# Designing a nanobody against a DUF2063 protein

The target is a DUF2063 domain-containing protein from Alphaproteobacteria: MSLAALQQEFMGHVLDEERPLPRHWDARMGEGLAIYRNAYRTRLIDALRETSPKTALWVGDEAFAQAAAHRLILHPPQGWTLDLIGEGFVETLEELFAADPDVADLAWLEWAMHLAFTAPDCPPMDAAGFAEATSDFGEEDWATMRLAFMPSLHVRAVSRDCGALWRALEREEPPANAPLPESPMHCIVWREGLEPVFAQVPARDGNHLAAMRAGSSFGEICAALAEELPADQAAAEAGAMLGDWIGRGIVQGVSSGLPVAG

The starting nanobody, numbered sequentially along its chain: QVQLQESGGGLVQPGGSLRLSCAASGFTFSSYRMSWVRQAPGEGREWVSAIWPDGRLKYYADSVKGRFTIARDNVKNTLYLLMDSLKSDDTAVYYCARFVFSIELSEAVDIWGQGTQVTVSS

Co-folded model of the target and the binder:
């Protein structure tokens, strides 16, 4: 058995308590595994707490540690690195606290801010750059226009104002124990210079942002708005949303034309 | 086994003061967020105040801010609500509550005491 295979066998037992011990391990190896397993889990839980401190404060240390342990047992990290330990933790919180979506939404916001902080540097397109890039656009160019968004941008539909919860905890002015009021919206996260920032946007605006981020054309957004609004209002609203996105610095680039087939 | 027993309610004139206490047993008191909730006759429940485990973070409803003070003694396992400048609108049954997120129930769950009556009579 190679050293790599032995290390993988040992790590398998650290991550899965139900795995039968190899017959060549004595009782002291089993006891040492238990001690090491507890220390390993503690380090991973502490790493999650460092990226999700407001979530830990909101649910309490005991519930947080149990949720983190649940994630780590069912979805062990690949390899020994802690860099991506928060990946999928939001999904686990959605499952474990389904009746209280504020928990997963807050955890998502903290993780999205971490991802925005570590995202590659990229200059945003400002209004002048957008105007220059679209100076020759005709009607067909506008209808088929697509946007490239900043790599730091993260978008989530939320049913309650997770940004308000984040700010209240940051100010040490927590809200009531009761769930936050229903307020369908999107939370968007991006980076300005070195600083992660976030905003809450109306659900309609957030839906269209998410659609364009997924590859929808500006014409498709205009058509969707025209189903809800008179044509001149739909065009004005679409333009206002576009101006808002450019103004926030979440757009990286613009293109037009039909997508390449296949 | 979890028990929360409120005391200290009573009849008081407007402008008066009361101190409510809640004796907790059957759980590790210092690990939980604790709350005061009140219910006036014919009304829904109102979250009055909450205090986090180490006592640093506190919540107060706007209706009581500046007049009420929540405190906890983690050695005596006791929650307090100091009520000053009482008004007739403060007349209610006051409940002590333990707030907990339960993974087993996939939800947040409150555990409540029996309540203590506060009457502010003009």
């Amino acid at each position: 058995m190679s050293l790599a295979a032995l290390q993988q066998e040992f790590m398998g037992h650290v991550l899965d308590e139900e795995r039968p011990l190899p017959r060549h391990w004595d009782a002291r190896m089993g006891e040492g595994l238990a001690i090491y397993r507890n220390a390993y889990r503690t380090r991973l839980i502490d790493a999650l707490r460092e990226t999700s401190p407001k979530t830990a404060l909101w649910v309490g240390d005991e519930a947080f540690a149990q949720a983190a342990a649940h994630r780590l047992i069912l979805h062990p990290p690949q390899g020994w690195t802690l860099d991506l330990i928060g990946e999928g933790f939001v999904e686990t919180l959605e499952e474990l606290f389904a009746a209280d979506p504020d928990v997963a939404d807050l955890a998502w916001l903290e993780w999205a801010m971490h991802l925005a902080f570590t995202a590659p540097d990229c200059p945003p397109m400002d209004a002048a750059g957008f105007a220059e890039a679209t100076s020759d656009f005709g009607e067909e160019d506008w209808a088929t226009m697509r946007l490239a968004f900043m790599p730091s941008l993260h978008v989530r539909a939320v049913s309650r104002d997770c940004g308000a919860l984040w700010r209240a905890l940051e100010r040490e002015e927590p809200p009531a124990n009761a769930p936050l009021p229903e307020s369908p919206m999107h939370c968007i996260v991006w980076r300005e210079g070195l600083e992660p920032v976030f905003a809450q946007v109306p659900a309609r605006d957030g839906n269209h942002l998410a659609a364009m981020r997924a590859g929808s054309s500006f014409g498709e957004i205009c058509a969707a708005l025209a189903e809800e609004l008179p044509a001149d209002q739909a065009a004005a609203e679409a333009g206002a949303m576009l101006g808002d996105w450019i103004g926030r610095g979440i757009v990286q680039g613009v293109s037009s034309g039909l997508p390449v087939a296949g | 086994q979890v028990q929360l027993q409120e005391s200290g309610g009573g009849l008081v004139q407007p402008g008066g003061s009361l101190r409510l206490s809640c004796a907790a047993s059957g759980f590790t008191f210092s690990s939980y967020r604790m709350s005061w909730v009140r219910q006036a006759p014919g009304e829904g429940r109102e979250w009055v105040s909450a205090i986090w485990p180490d006592g640093r973070l506190k919540y107060y409803a706007d209706s009581v801010k500046g007049r009420f003070t929540i405190a906890r003694d983690n050695v005596k396992n006791t929650l307090y609500l100091l009520m000053d400048s009482l008004k007739s609108d403060d007349t209610a049954v006051y409940y002590c509550a333990r707030f907990v997120f339960s993974i087993e129930l996939s939800e947040a769950v409150d555990i409540w005491g029996q309540g203590t009556q506060v009457t502010v009579s003009s």

Every structure and outcome here is a computed prediction, with no binding measured.

## The CDRs around target Trp58 and the nearby loops

What happens when the binder takes R33Y in CDR1 and Y59R in CDR2? Predicted affinity falls. Originally, binder Arg33 hydrogen-bonds to target Asn177 and the Trp58 backbone, while binder Tyr59 rests against target Pro175 and Ala176. The mutant cannot be placed reliably, and either mutation could be responsible. The starting design remains the current lead.

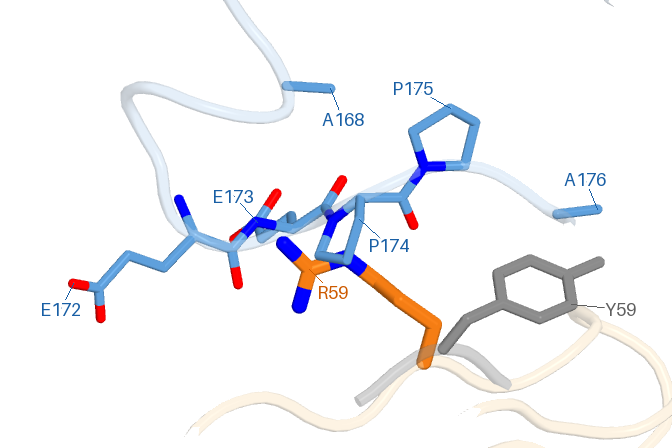
Y59R overlaid on the earlier pose, with the old side chain gray, the new one orange and target residues, including Pro175 and Ala176, blue. Throughout, dashed lines are the polar contacts of just the one model drawn; the discussion ignores those that don't recur across predictions.

Does removing a CDR3 side chain with S106G matter? The modelled interface improves, and this mutant becomes the current lead. Binder Ser106 only grazes target Ala99, whereas Gly106 brushes the stretch from Leu96 to Ala99. Such light contacts explain little, though glycine's backbone freedom may help the loop settle.

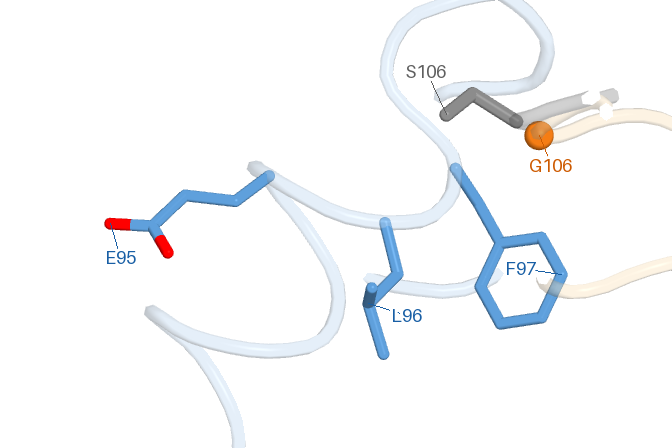
S106G beside target Glu95, Leu96 and Phe97.

How does L57I, which exchanges isomers in CDR2, fare? It is predicted to bind worse and is set aside. Both side chains lie against target Leu57, Glu172 and Pro174, but binder Ser35 loses its hydrogen bond to target Asn177. Branching closer to the backbone may shift how the binder sits.

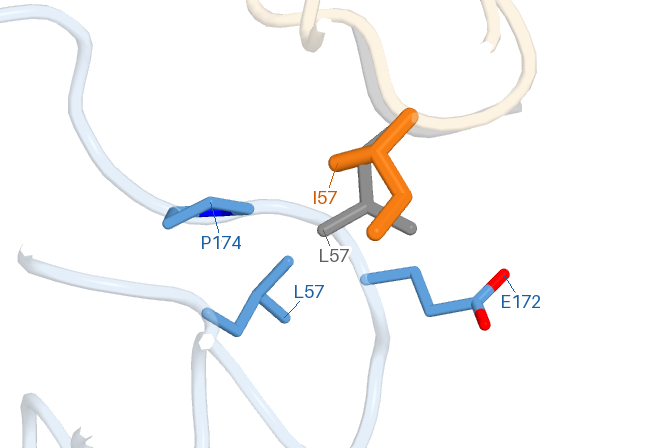
L57I among target Leu57, Glu172 and Pro174.

What if two CDR2 aromatics change together, through W52Y and Y59M? The predicted loss is large, and the pair is dropped. In the current lead, binder Trp52 hydrogen-bonds to the target's Leu57 backbone and contacts its Leu57, Trp58 and Pro174, while binder Tyr59 covers target Pro175 and Ala176. Aromatic rings often stack well on proline, but with no dependable pose, this mutant alone cannot show which change matters.

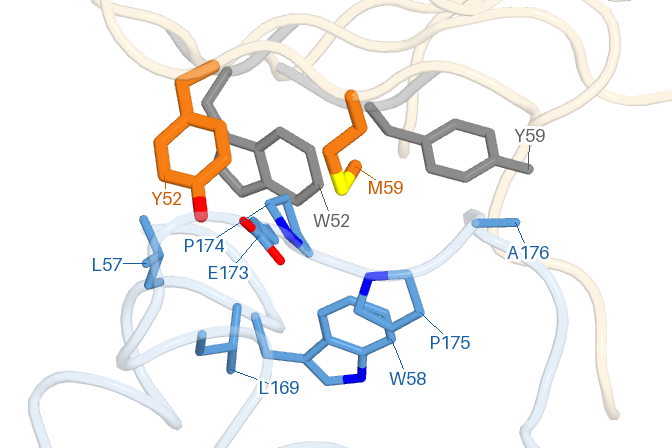
W52Y and Y59M on the earlier pose, near target Leu57, Trp58, Pro174 and Pro175.

What does R33F do by itself in CDR1? Predicted affinity falls sharply, so Arg33 stays. No convincing complex emerges, and phenylalanine's side chain cannot make arginine's hydrogen bonds to target Asn177 and the Trp58 backbone. Those bonds plausibly anchor the binder to two separate segments of the target.

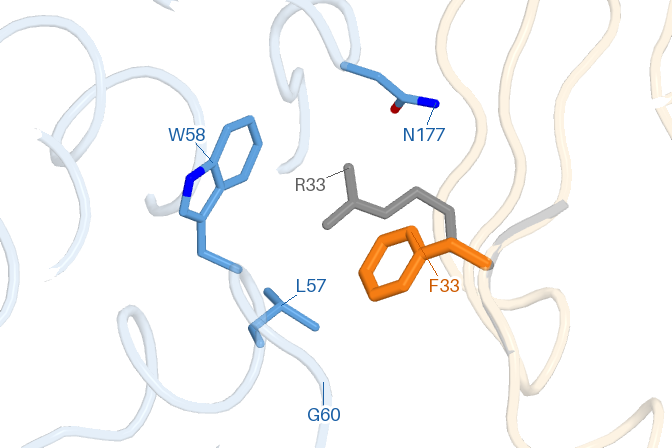
R33F on the earlier pose, with target Trp58 and Asn177.

And W52Y alone in CDR2? It brings a predicted gain and joins S106G in the current lead. Binder Tyr52 still meets target Leu57 and Pro174, although the backbone hydrogen bond and the Trp58 contact disappear. Elsewhere, the backbone of binder Ala108 gains a hydrogen bond to target Asp100, so the smaller ring may allow a better overall seating. This points to Y59M, alone or in combination, as the trouble in the earlier pair.

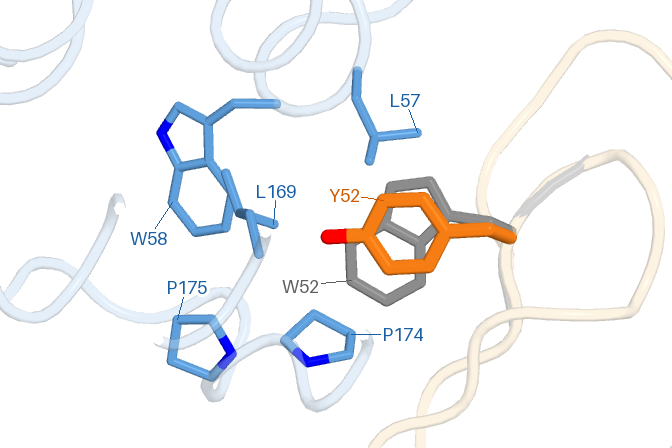
W52Y beside target Leu57, Trp58 and Pro174.

## The target's Leu96 patch, Asp100 and Asn177

What comes of trimming one carbon from CDR3 with I103V? The modelled interface deteriorates badly, and Ile103 is retained. Binder Ile103 spans target Gln66, Ala67, Leu96 and Phe97, whereas the valine mutant has no trustworthy placement. With the rest of CDR3 as it stands, the extra reach may be important.

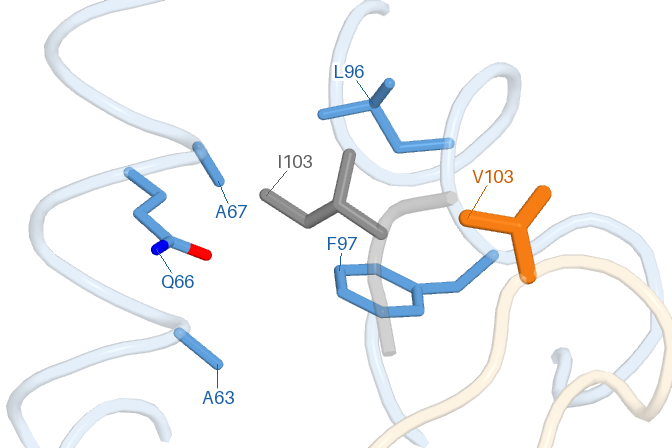
I103V on the earlier pose, facing target Gln66, Ala67, Leu96 and Phe97.

How does R33F in CDR1 behave alongside A50Q in CDR2? This mutant is predicted to bind far worse and is discarded. Binder Arg33 now leans on target Trp58 besides making its hydrogen bonds, and binder Ala50 just reaches target Asn177. The new contacts are too uncertain to read. R33F already causes a large predicted loss in an earlier background, so the glutamine's own effect is unknown.

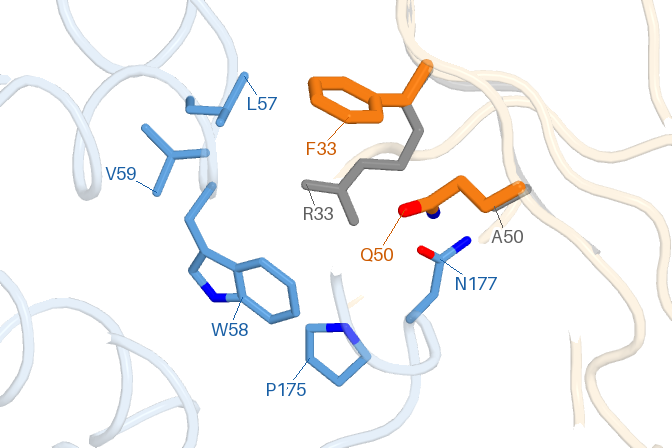
R33F and A50Q on the earlier pose, near target Trp58, Pro175 and Asn177.

What follows from E107G and A108S, neighbors in CDR3? Predicted affinity rises, and both enter the current lead. Binder Glu107 skims target Phe97, Ala99 and Asp100, while Gly107 skims only Asp100. Binder Ser108 has no stable contact, giving up alanine's backbone hydrogen bond to Asp100. Binder Phe101 also leaves target Phe97 and Asp100, and binder Ile103 leaves target Ala67. These losses do not explain the result. Removing a negative charge near Asp100 might help, but neither mutation is tested alone.

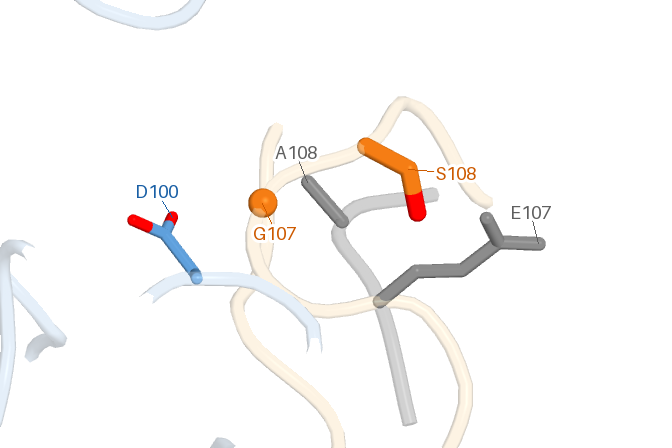
E107G and A108S near target Asp100, with the old binder overlaid on the new pose.

Suppose CDR3 takes two amides, F99Q and G106N? A large predicted loss follows, and neither is kept. Beforehand, binder Phe99 sits against target Asn177 and binder Gly106 lightly touches target Asp100; afterwards, the binder's position is unresolved. Losing the ring, restricting the loop or both could be the cause.

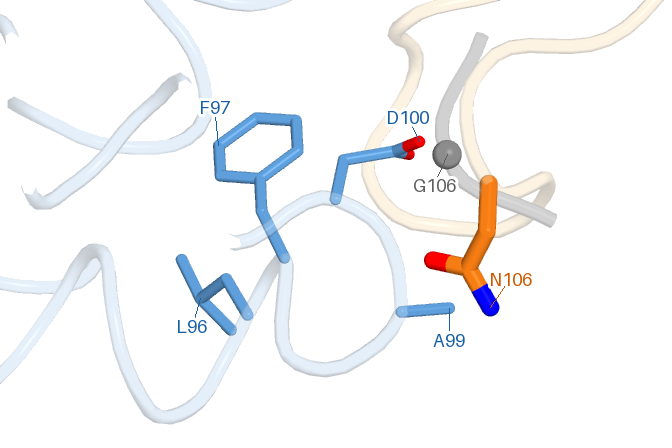
G106N near target Leu96, Phe97, Ala99 and Asp100.

## CDR3 and the hydrophobic surface around target Val59

What does a more polar ring, F101H, do in CDR3? The mutant is predicted to bind worse, so Phe101 stays. Binder Phe101 nestles against target Trp58, Val59 and Val103. Histidine keeps Trp58 and Val59, trades Val103 for Phe97 and adds a hydrogen bond to the Trp58 backbone. Nonpolar contact seems to be worth more here than the added bond.

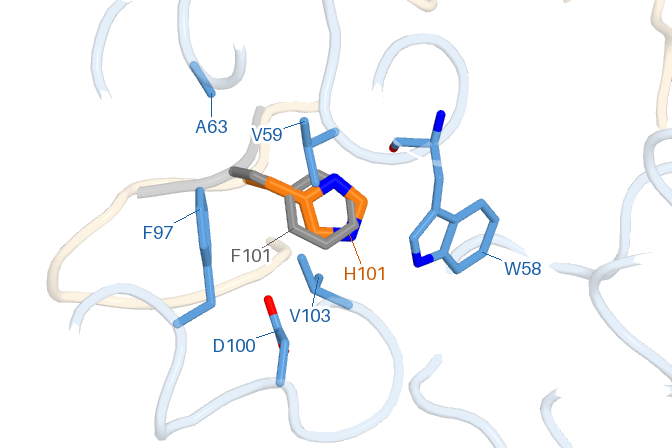
F101H among target Trp58, Val59, Phe97 and Val103.

What about enlarging two CDR3 residues with F101W and G107L? Predicted affinity falls steeply, leaving the current lead unchanged. No reliable pose shows what replaces the contacts of binder Phe101 with target Trp58, Val59 and Val103, or the faint touch of binder Gly107 on target Asp100. Either larger side chain might crowd the interface.

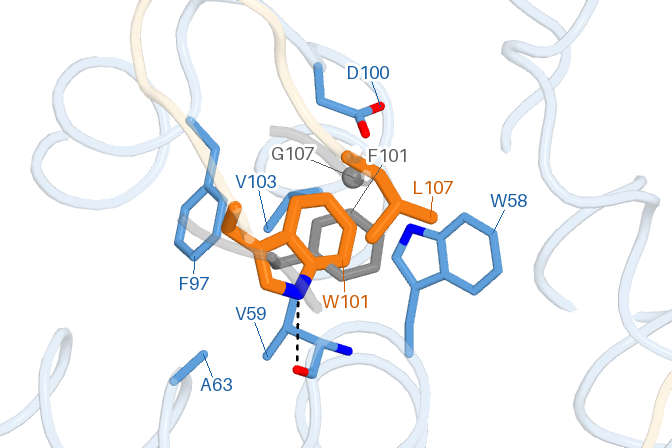
F101W and G107L with target Trp58, Val59, Asp100 and Val103.

How does I103V fare now that CDR3 carries Gly107 and Ser108? Predicted affinity is essentially unchanged, and the current lead keeps isoleucine. Either residue contacts just target Leu96, and in the mutant, binder Phe101 regains contact with target Asp100. The same mutation causes a large predicted loss when Ile103 spans a wider patch, which suggests that its cost depends on the surrounding loop.

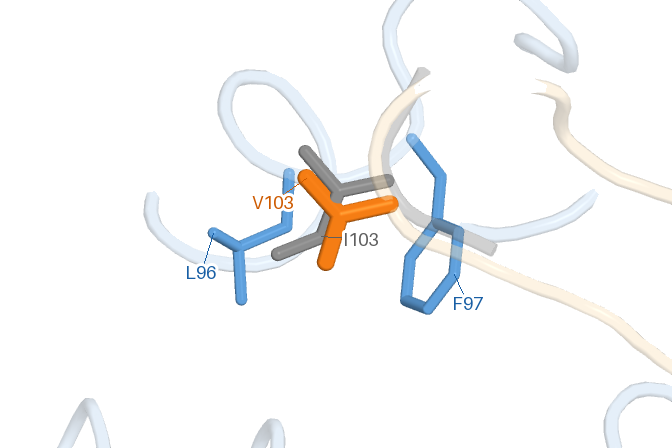
I103V beside target Leu96 and Phe97.

What if bulk moves along CDR3, with F101V and L105W? The modelled interface deteriorates greatly, and the pair is rejected. Binder Val101 touches target Val59 and Phe97 but loses phenylalanine's contacts with Trp58 and Val103. Binder Trp105, like the leucine it replaces, scarcely meets target Ala99. The contacts cast suspicion on position 101, although the two effects are not separated.

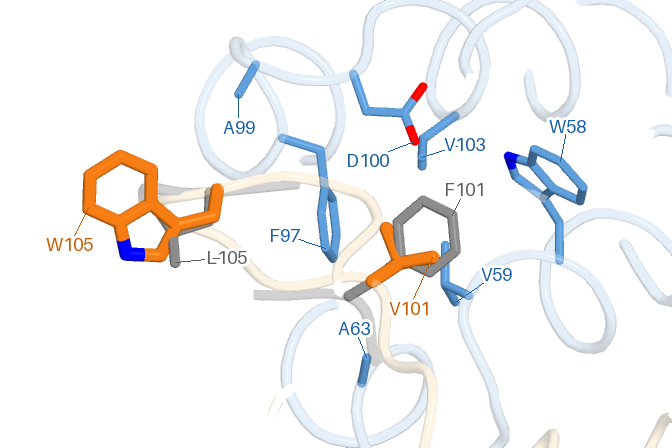
F101V and L105W with target Trp58, Val59, Phe97, Ala99 and Val103.

## The whole interface

The best design carries W52Y, S106G, E107G and A108S. It is predicted to bind far better than the start, with moderate confidence in its modelled interface.

Its sequence is: QVQLQESGGGLVQPGGSLRLSCAASGFTFSSYRMSWVRQAPGEGREWVSAIYPDGRLKYYADSVKGRFTIARDNVKNTLYLLMDSLKSDDTAVYYCARFVFSIELGGSVDIWGQGTQVTVSS

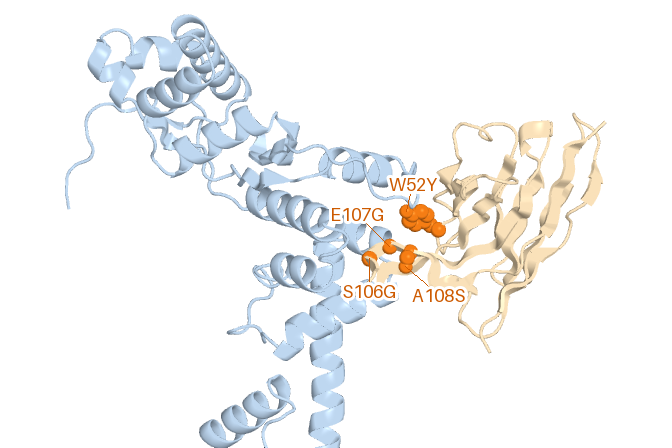
The final complex, with the target pale blue, the binder pale orange and side chains that differ from the start as orange spheres.

The predictions favor a binder that surrounds target Asn177. Binder Arg33 links it to the target's Trp58 backbone through hydrogen bonds, while binder Ser35 adds another bond and Trp47 and Phe99 lie against it. Binder Tyr32 hydrogen-bonds to target Glu62, and binder Arg56 forms a salt bridge with target Glu172, though neither position is varied.

Along the target's Pro174 to Ala176 stretch, the favored binder residues are tyrosine at 52, leucine at 57 and probably tyrosine at 59. In CDR3, phenylalanine at 101 suits the target's hydrophobic Trp58, Val59 and Val103, and isoleucine at 103 is the safer choice against target Leu96. Small residues are favored at binder positions 106 to 108, despite making little contact.

The predictions argue against an aromatic ring in place of binder Arg33, isoleucine at 57 and a polar ring at 101. With less certainty, since the evidence comes from paired mutations, they also discourage replacing Tyr59 or Phe99, resizing Phe101, or adding bulk at 106 and 107.